# A minibinder at the strand edge of a bacterial gamma-glutamylcyclotransferase

The starting design is a 77-residue minibinder that lays its fourth strand alongside a strand of its target, a bacterial gamma-glutamylcyclotransferase. Nothing here rests on measurement: every structure and every effect on binding is a prediction.

Target sequence: MQARSRVIMRVLYFAYGSNMSSERLRSRISFMQIISRALLKDWKVVFNKRSNDGSGKANLVESPGAVTWGVLYEIDVQDLDTLDKIEAGYEHTTVRIWTPDGNVVEAVTYISENLTDDPRAYKWYKELILSGARENNLPQDYIAYLEELPVKPNSDSETAG

Starting binder sequence: MKRKRSIVMTAELPPDGEARARVTLSDGDAVPPLEIRRRRDGSEITATILDARLKNAKSARVVSSSRNRVRIEFIYD

Computed backbone of the complex, before any changes:
């Protein structure tokens, strides 16, 4: 049954962490479409969000002159509730981002004030981020920055987290 | 002005094919508030919210639609 002239409401979502993997995001929400890679100015990605698994997870720190690259997705507006649950410990907020066609758009992203004193991700988590970065052809010098971020050794409890 | 329960936006679209338009609010550094896509068969209109002022709408509906214009009402609590 096809609705006549129905309206589908979408919102833009800027992913800079593990959700840059489209396979990961597609498994978590009902609709997503990759728009493009995208640039957030004056923010730096670090692994300083505290996780219950003992590691640091991706987060943004305001840093004049720095940049964060990520992926801009179009998602159903109703999936914001789902993302809010997935991103427990983060707050969704709106940021201005630049697209390759020269446009500026506002997108939802997730930032946390729940910080760790040991800002190191587990290797598996960083590799997931790198996989998403490569999938979306983020600039090579940005990927090199991500590769240099410190990781902590996996522990025997890694499978619990 | 906080009594507003809805906002109506107008987009001008090309008349043939699958059409896309941006609707902007006027200000100096405005991020475009909305992008409208209308399917060629007219069955579906996708409104992509580009501005946080619109993201909290509860629903949206077509107020009117013609060959080169669509008006959409965004409804809030």
């Amino acid at each position: 049954m096809q609705a006549r002239s129905r309206v589908i409401m979408r919102v833009l979502y800027f992913a800079y962490g593990s959700n840059m993997s489209s396979e990961r995001l597609r498994s978590r929400i009902s609709f997503m479409q990759i728009i493009s890679r995208a640039l957030l100015k004056d923010w730096k990605v670090v692994f300083n969000k505290r996780s219950n698994d003992g590691s640091g997870k991706a987060n943004l720190v305001e840093s004049p002159g720095a940049v964060t690259w990520g992926v801009l997705y179009e998602i159903d507006v109703q999936d914001l509730d789902t993302l809010d649950k997935i991103e427990a410990g983060y707050e969704h907020t709106t940021v201005r981002i630049w697209t390759p066609d020269g446009n500026v758009v506002e997108a939802v992203t997730y930032i946390s004030e729940n910080l760790t004193d040991d800002p190191r991700a587990y290797k598996w988590y960083k590799e997931l981020i790198l996989s998403g970065a490569r999938e979306n052809n983020l600039p090579q010098d940005y990927i090199a920055y991500l590769e240099e971020l410190p990781v902590k050794p996996n522990s025997d409890s890694e499978t619990a987290g | 002005m906080k009594r507003k329960r809805s906002i109506v936006m107008t987009a001008e679209l090309p008349p043939d094919g699958e059409a896309r338009a941006r609707v902007t609010l006027s200000d100096g550094d405005a991020v475009p508030p909305l992008e409208i896509r209308r399917r060629r068969d007219g069955s579906e209109i996708t409104a992509t919210i580009l501005d946080a002022r619109l993201k909290n709408a509860k629903s949206a509906r077509v107020v009117s639609s013609s060959r080169n214009r669509v008006r959409i009402e965004f409804i809030y609590d």

Binder residues Ser43, Ile45, Ala47 and Ile49 form a ladder of backbone hydrogen bonds with target Arg6, Ile8 and Arg10. Between them, binder Glu44 makes a salt bridge with target Arg6, and binder Thr48 hydrogen-bonds to target Glu74. The following binder loop reaches target Thr94 and Glu106, while the fifth and sixth strands cover target Ser5, Val7 and Met9. Each round edits the best design so far, called the parent, and is judged against it.

## The paired strand and its flanks

Round 1 makes the edit F74W, and computed binding goes down. In the parent, Phe74 extends from the sixth strand to rest against target Met9. The tryptophan variant cannot be placed reliably on the target, so crowding by the larger ring is only a possible explanation.

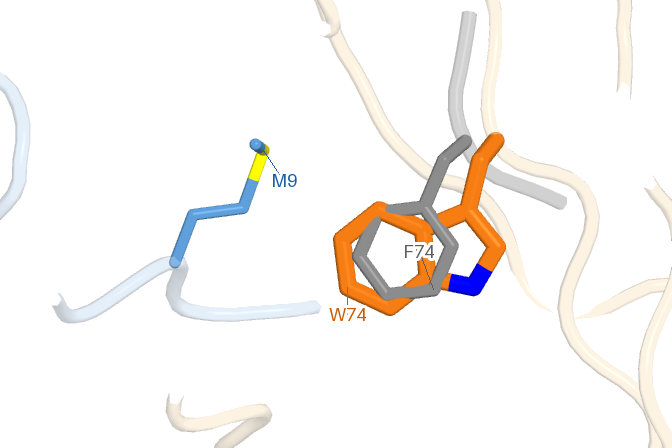
The F74W edit beside target Met9, with the old side chain in gray, the new one in orange and the target in blue. Here and below, any dashes link polar atoms that lie close in one sampled model; the text counts only contacts that most of the models share.

With I72G, in round 2, the design is predicted to bind much worse. Binder Ile72, also in the sixth strand, has no persistent target contact, yet the variant has no dependable binding mode. Glycine removes a hydrophobic side chain and favors strands poorly, so the damage may lie in the binder's own fold.

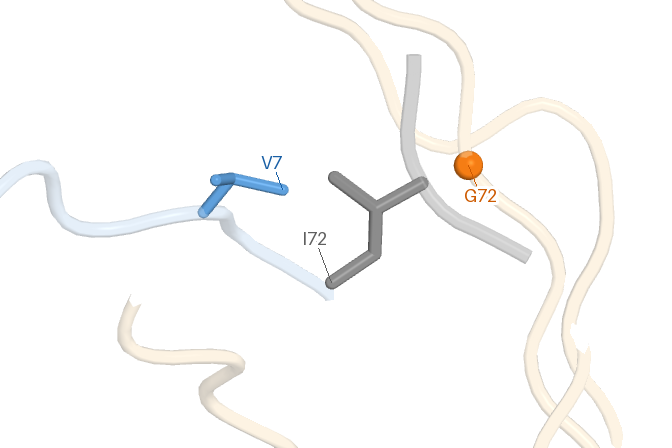
The I72G edit, shown with target Val7.

Round 3 introduces E44K, which is predicted to impair binding. The parent's glutamate pairs with target Arg6 and lies against target Ile8. Lysine would put a positive charge beside that arginine, a plausible source of repulsion, although the variant's position is too uncertain to show it.

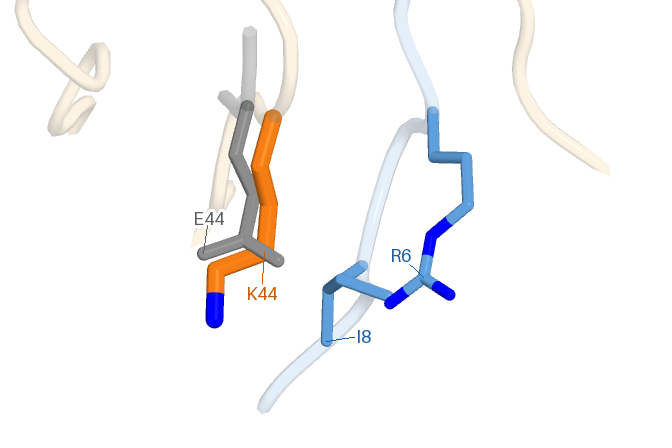
The E44K edit with target Arg6 and Ile8.

Round 4 combines I45W and L50W, and computed binding falls. Binder Ile45 belongs to the backbone ladder, while binder Leu50 touches target Leu12 and bonds through its backbone to target Glu106. No trustworthy complex emerges for the variant, and either bulky ring could be responsible.

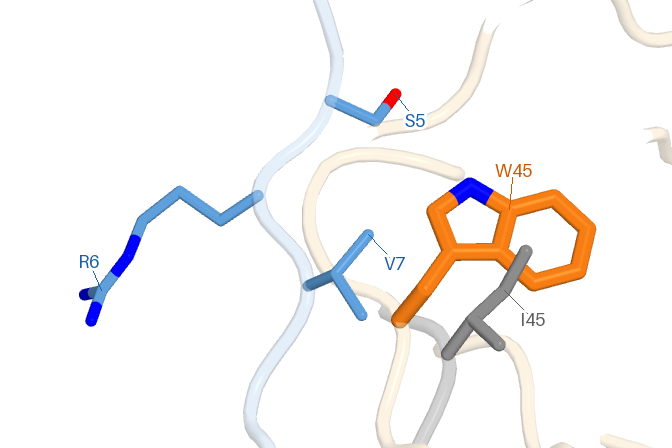
The I45W edit among target Ser5, Arg6 and Val7.

The pair I45F and K55F, in round 5, is predicted to improve binding. Binder Phe45 keeps the backbone bonds to target Arg6 and Ile8 and adds packing against target Ser5. In the binder's loop, Lys55 only grazes the target, its replacement finds no stable contact, and Ala52 loses its hydrogen bond to target Glu106. The new packing may explain the gain, but the edits are not tested separately. Both are carried forward.

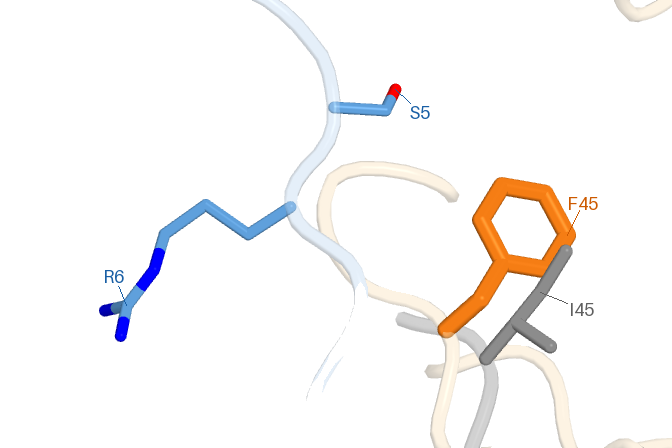
The I45F edit next to target Ser5 and Arg6.

In round 6, F45S with A52R sends computed binding sharply down. Serine removes the ring that lies on target Ser5, and arginine puts a long, charged chain where binder Ala52 lightly brushes target Val11, Thr94, Glu106 and Val108. With no reliable placement of the variant, lost packing cannot be distinguished from crowding at the loop.

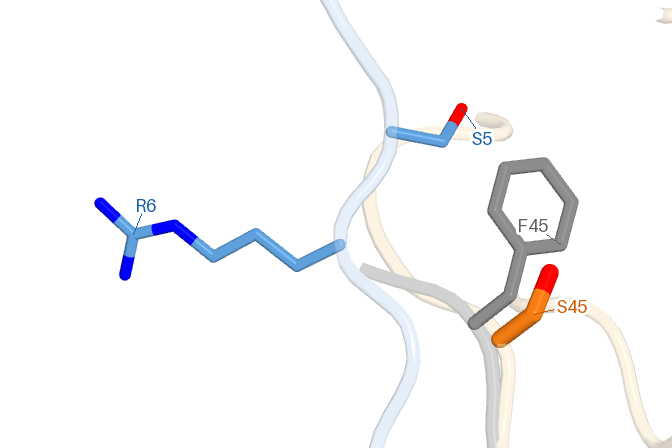
The F45S edit next to target Ser5 and Arg6.

Round 7 tests V62F and leaves computed binding essentially unchanged. Valine and phenylalanine at this fifth-strand position both rest on target Ser5, so the extra bulk appears to add nothing useful. The parent keeps valine.

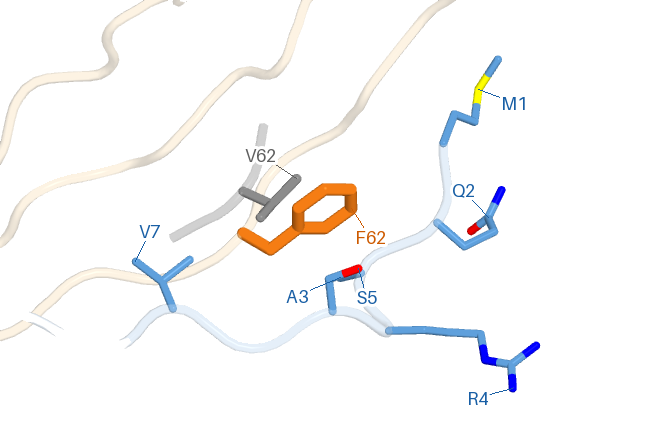
The V62F edit with target Met1 through Ser5, and Val7.

Round 8 pairs E44K with K58R, and the variant is predicted to bind far worse. In this parent, Glu44 lies against target Ile8 without the earlier salt bridge, and binder Lys58 only skims target Met9, Val77 and Asp81. The variant's contacts are unresolved. The direction agrees with round 3, but the larger loss cannot be assigned to either edit.

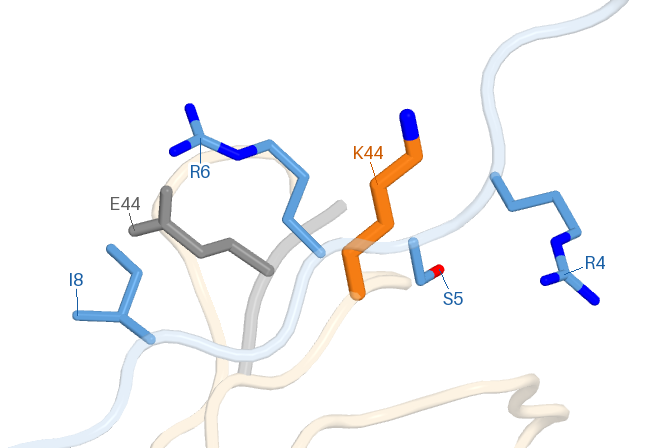
The E44K edit, with the variant overlaid on the parent's pose, beside target Arg4, Ser5, Arg6 and Ile8.

## Side chains along the fourth strand

Computed binding goes up with I49F in round 9. Binder Ile49 already touches target Met9 and Val11 and pairs with the backbone of target Arg10. Phenylalanine preserves all of this and also reaches target Val77, which suggests that it fills this hydrophobic patch more completely. Elsewhere, binder Ala52 regains its hydrogen bond to target Glu106, while binder Phe74 loses contact with target Met9. The edit joins the parent.

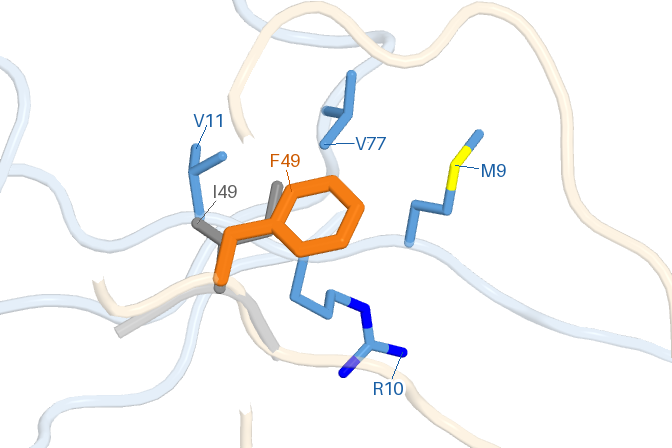
The I49F edit among target Met9, Arg10, Val11 and Val77.

Round 10 brings A47W, which is predicted to impair binding severely. Binder Ala47 sits in the middle of the ladder, bonded to the backbone of target Ile8 and Arg10. The variant yields no credible arrangement with the target; perhaps so large a side chain keeps the strands from closing together.

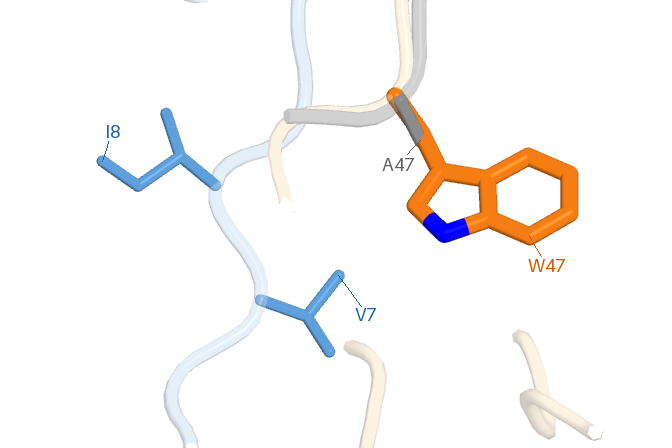
The A47W edit beside target Val7 and Ile8.

With F45Y and Y76F, in round 11, the design is predicted to bind better. Binder Tyr45 lies on target Ser5 and bonds to the target backbone just as phenylalanine does, and binder residue 76 has no lasting target contact in either form. The contacts do not explain the gain. Both edits pass into the new parent.

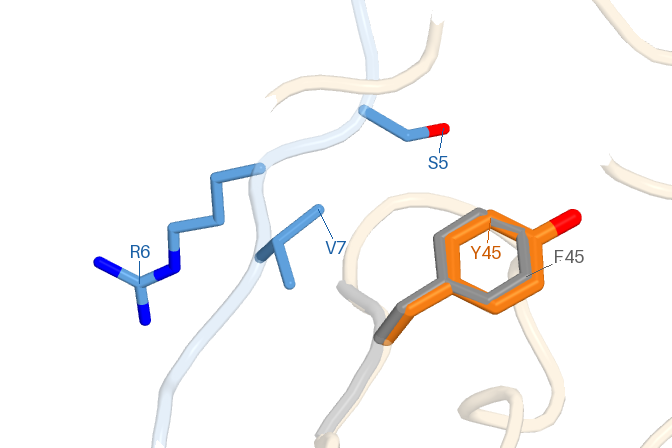
The F45Y edit with target Ser5, Arg6 and Val7.

## The loop and the strands on either side

Round 12 joins F55Y to S59P, and computed binding drops steeply. In the current parent, Phe55 has settled against target Val11, Glu106, Ala107 and Val108. Tyrosine keeps only Val11 among these, meeting target Leu80 and hydrogen-bonding to target His92 instead, while binder Ala52 loses its bond to target Glu106. Binder residue 59 just brushes target Met9 before and after. The hydroxyl may draw the ring out of place, or proline may distort the fifth strand.

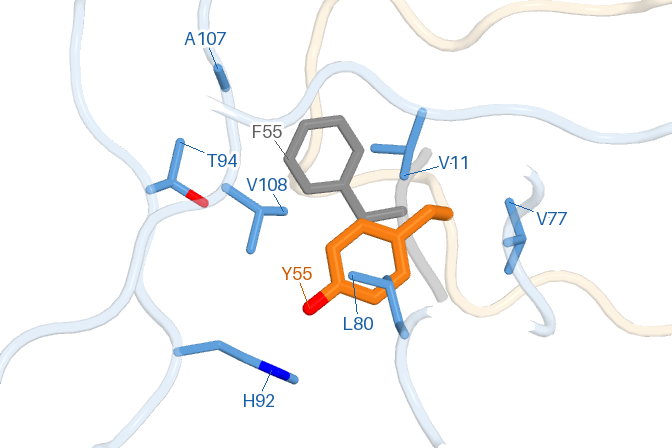
The F55Y edit among target residues including Val11, Leu80, His92, Ala107 and Val108.

In round 13, A47T and F49W together are predicted to impair binding greatly. Both positions pair with the target backbone in the parent, where Phe49 also covers target Met9, Val11 and Val77. How the variant sits is unclear. Tryptophan may overfill that patch, or branched threonine may fit poorly in the middle of the ladder.

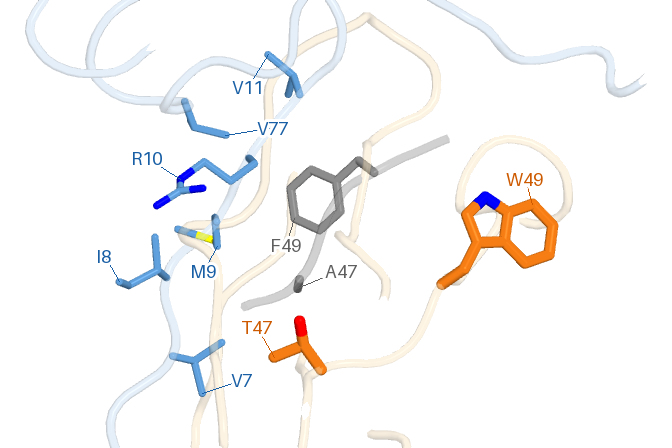
The F49W and A47T edits, overlaid on the parent's pose, with target Val7 through Val11, and Val77.

Round 14 makes the edit A52P, and the design is predicted to bind worse. Binder Ala52 touches target Thr94 and hydrogen-bonds through its backbone to target Glu106. Proline touches both, but it has no amide hydrogen and the bond disappears. Contacts from binder Phe49 to target Val77 and from binder Phe55 to target Glu106 also go. These losses apparently outweigh any relief from binder Asp51 no longer lying near the like charge of target Glu106.

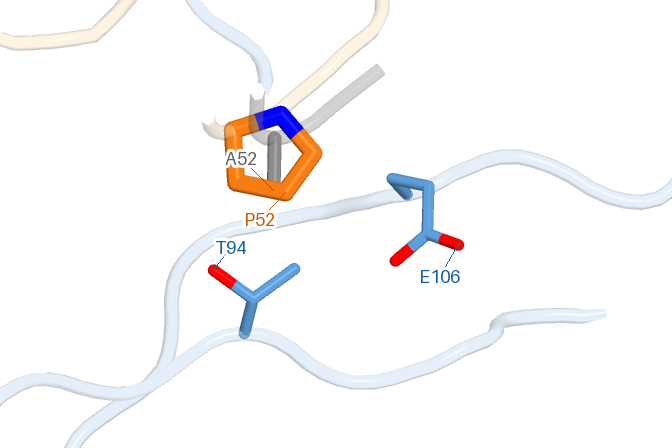
The A52P edit with target Thr94 and Glu106.

The edit A47P, in round 15, lowers computed binding by a wide margin. The parent's alanine pairs with target Ile8 and Arg10, and proline cannot donate the backbone hydrogen bond that such pairing needs. A broken ladder is the likely cause, though the variant's geometry remains undetermined.

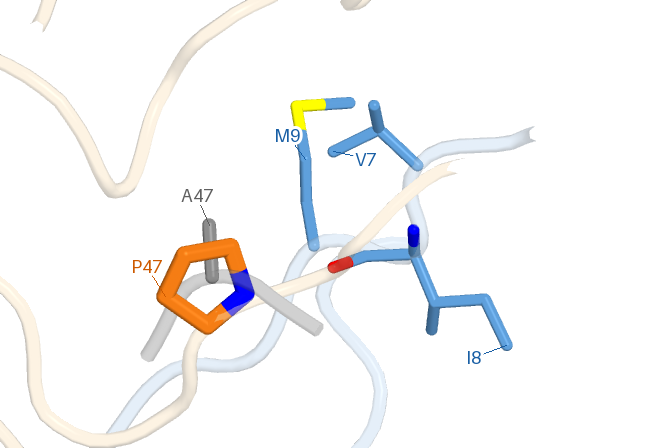
The A47P edit, overlaid on the parent's pose, beside target Val7, Ile8 and Met9.

## The surface over target Val7 and Met9

Round 16 introduces A60V, and computed binding goes far down. Like alanine, valine at this fifth-strand position contacts target Val7 and Met9, but its surroundings shift. Target Val7 loses binder Ile72 and gains binder Tyr45, binder Phe55 leaves target Glu106, and binder Ser65 forms a hydrogen bond to target Gln2. Such scattered changes suggest a tight site where added bulk displaces the binder.

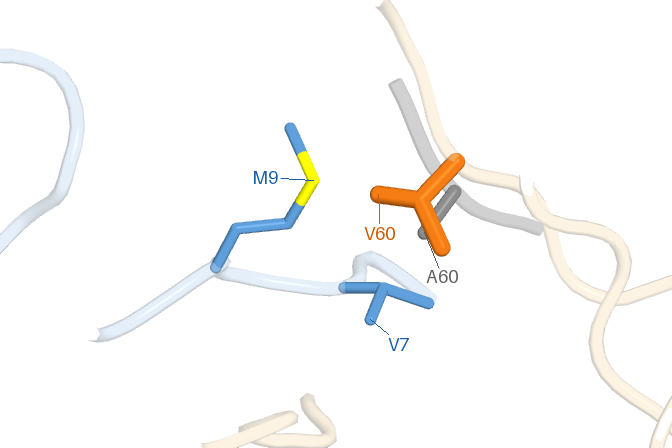
The A60V edit against target Val7 and Met9.

With A47Y and I72F, in round 17, the design is predicted to bind much worse. Binder Tyr47 retains the backbone pairing and reaches target Val7, and binder Thr46 gains contact with target Ile8. However, the parent's Ile72 rests on target Val7, whereas Phe72 makes no consistent target contact. The rings may compete for limited space, though neither edit is isolated.

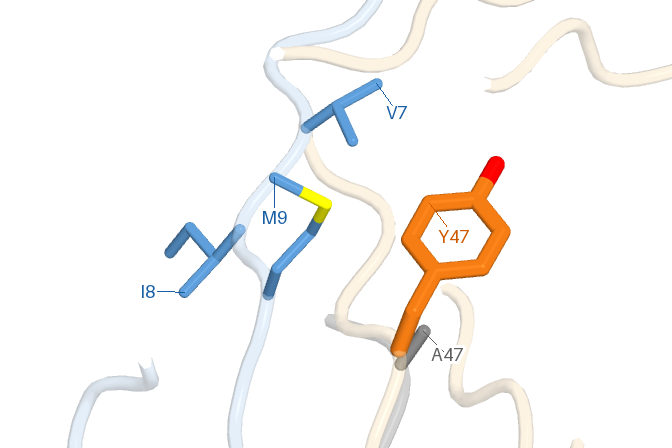
The A47Y edit with target Val7, Ile8 and Met9.

Round 18 combines A47L with F74I, and computed binding stays about level. Binder Leu47 keeps the ladder and adds contact with target Val7. Binder Phe74, which again touches target Met9 in this parent, gives way to an isoleucine with no regular target contact. Gain and loss may cancel, or the smaller residue may make room for leucine. Neither edit is retained.

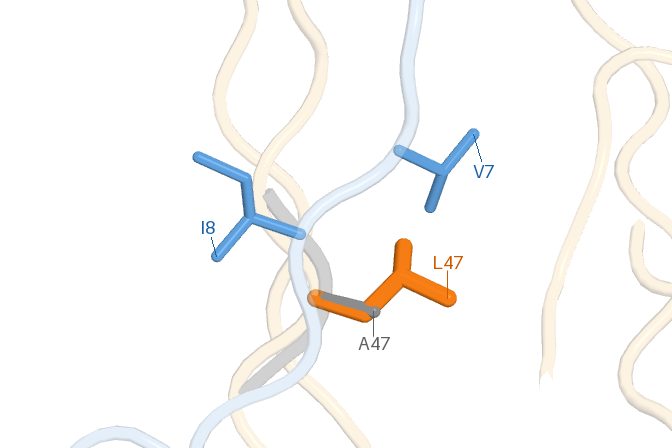
The A47L edit beside target Val7 and Ile8.

## The interface as a whole

The best design is the parent established in round 11. It differs from the start by I45Y, I49F, K55F and Y76F, is predicted to bind far better, and has a confidently modelled interface.

Final binder sequence: MKRKRSIVMTAELPPDGEARARVTLSDGDAVPPLEIRRRRDGSEYTATFLDARLFNAKSARVVSSSRNRVRIEFIFD

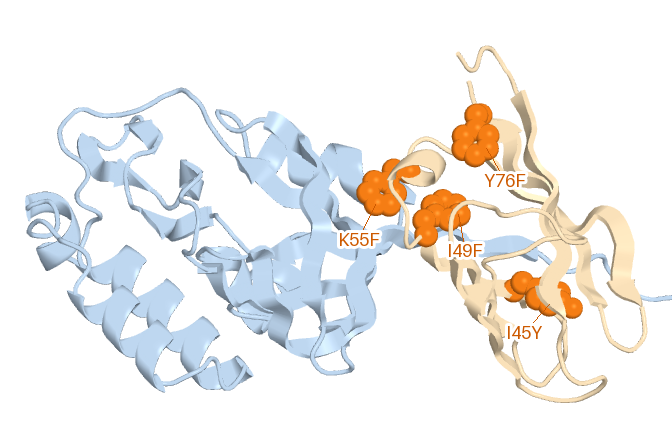
The whole final complex, with the target in pale blue, the binder in pale orange and the side chains that differ from the start as orange spheres.

The predictions favor a binder whose positions 43, 45, 47 and 49 pair with the target backbone from Arg6 to Arg10, followed by a loop whose positions 50 and 52 hydrogen-bond to target Glu106. The clearest side-chain gain is phenylalanine at binder position 49, spanning target Met9, Val11 and Val77. Binder Tyr45 over target Ser5 and binder Phe55 against target Val11 and Val108 also belong to the favored design, although each arrives with another edit. Among the polar contacts, glutamate is preferred to lysine at binder position 44, near target Arg6, and binder Arg37 and Thr48, both untested, engage target Glu74.

Over target Val7 and Met9, the predictions favor keeping binder Ala47, Ala60, Ile72 and Phe74, with leucine tolerated at 47 alongside F74I. They argue against proline at binder positions 47 and 52, glycine at 72 and even the modest enlargement to valine at 60. Every variant that introduces tryptophan is predicted to bind worse, so hydrophobic bulk appears useful only where it fits without disturbing the paired strands.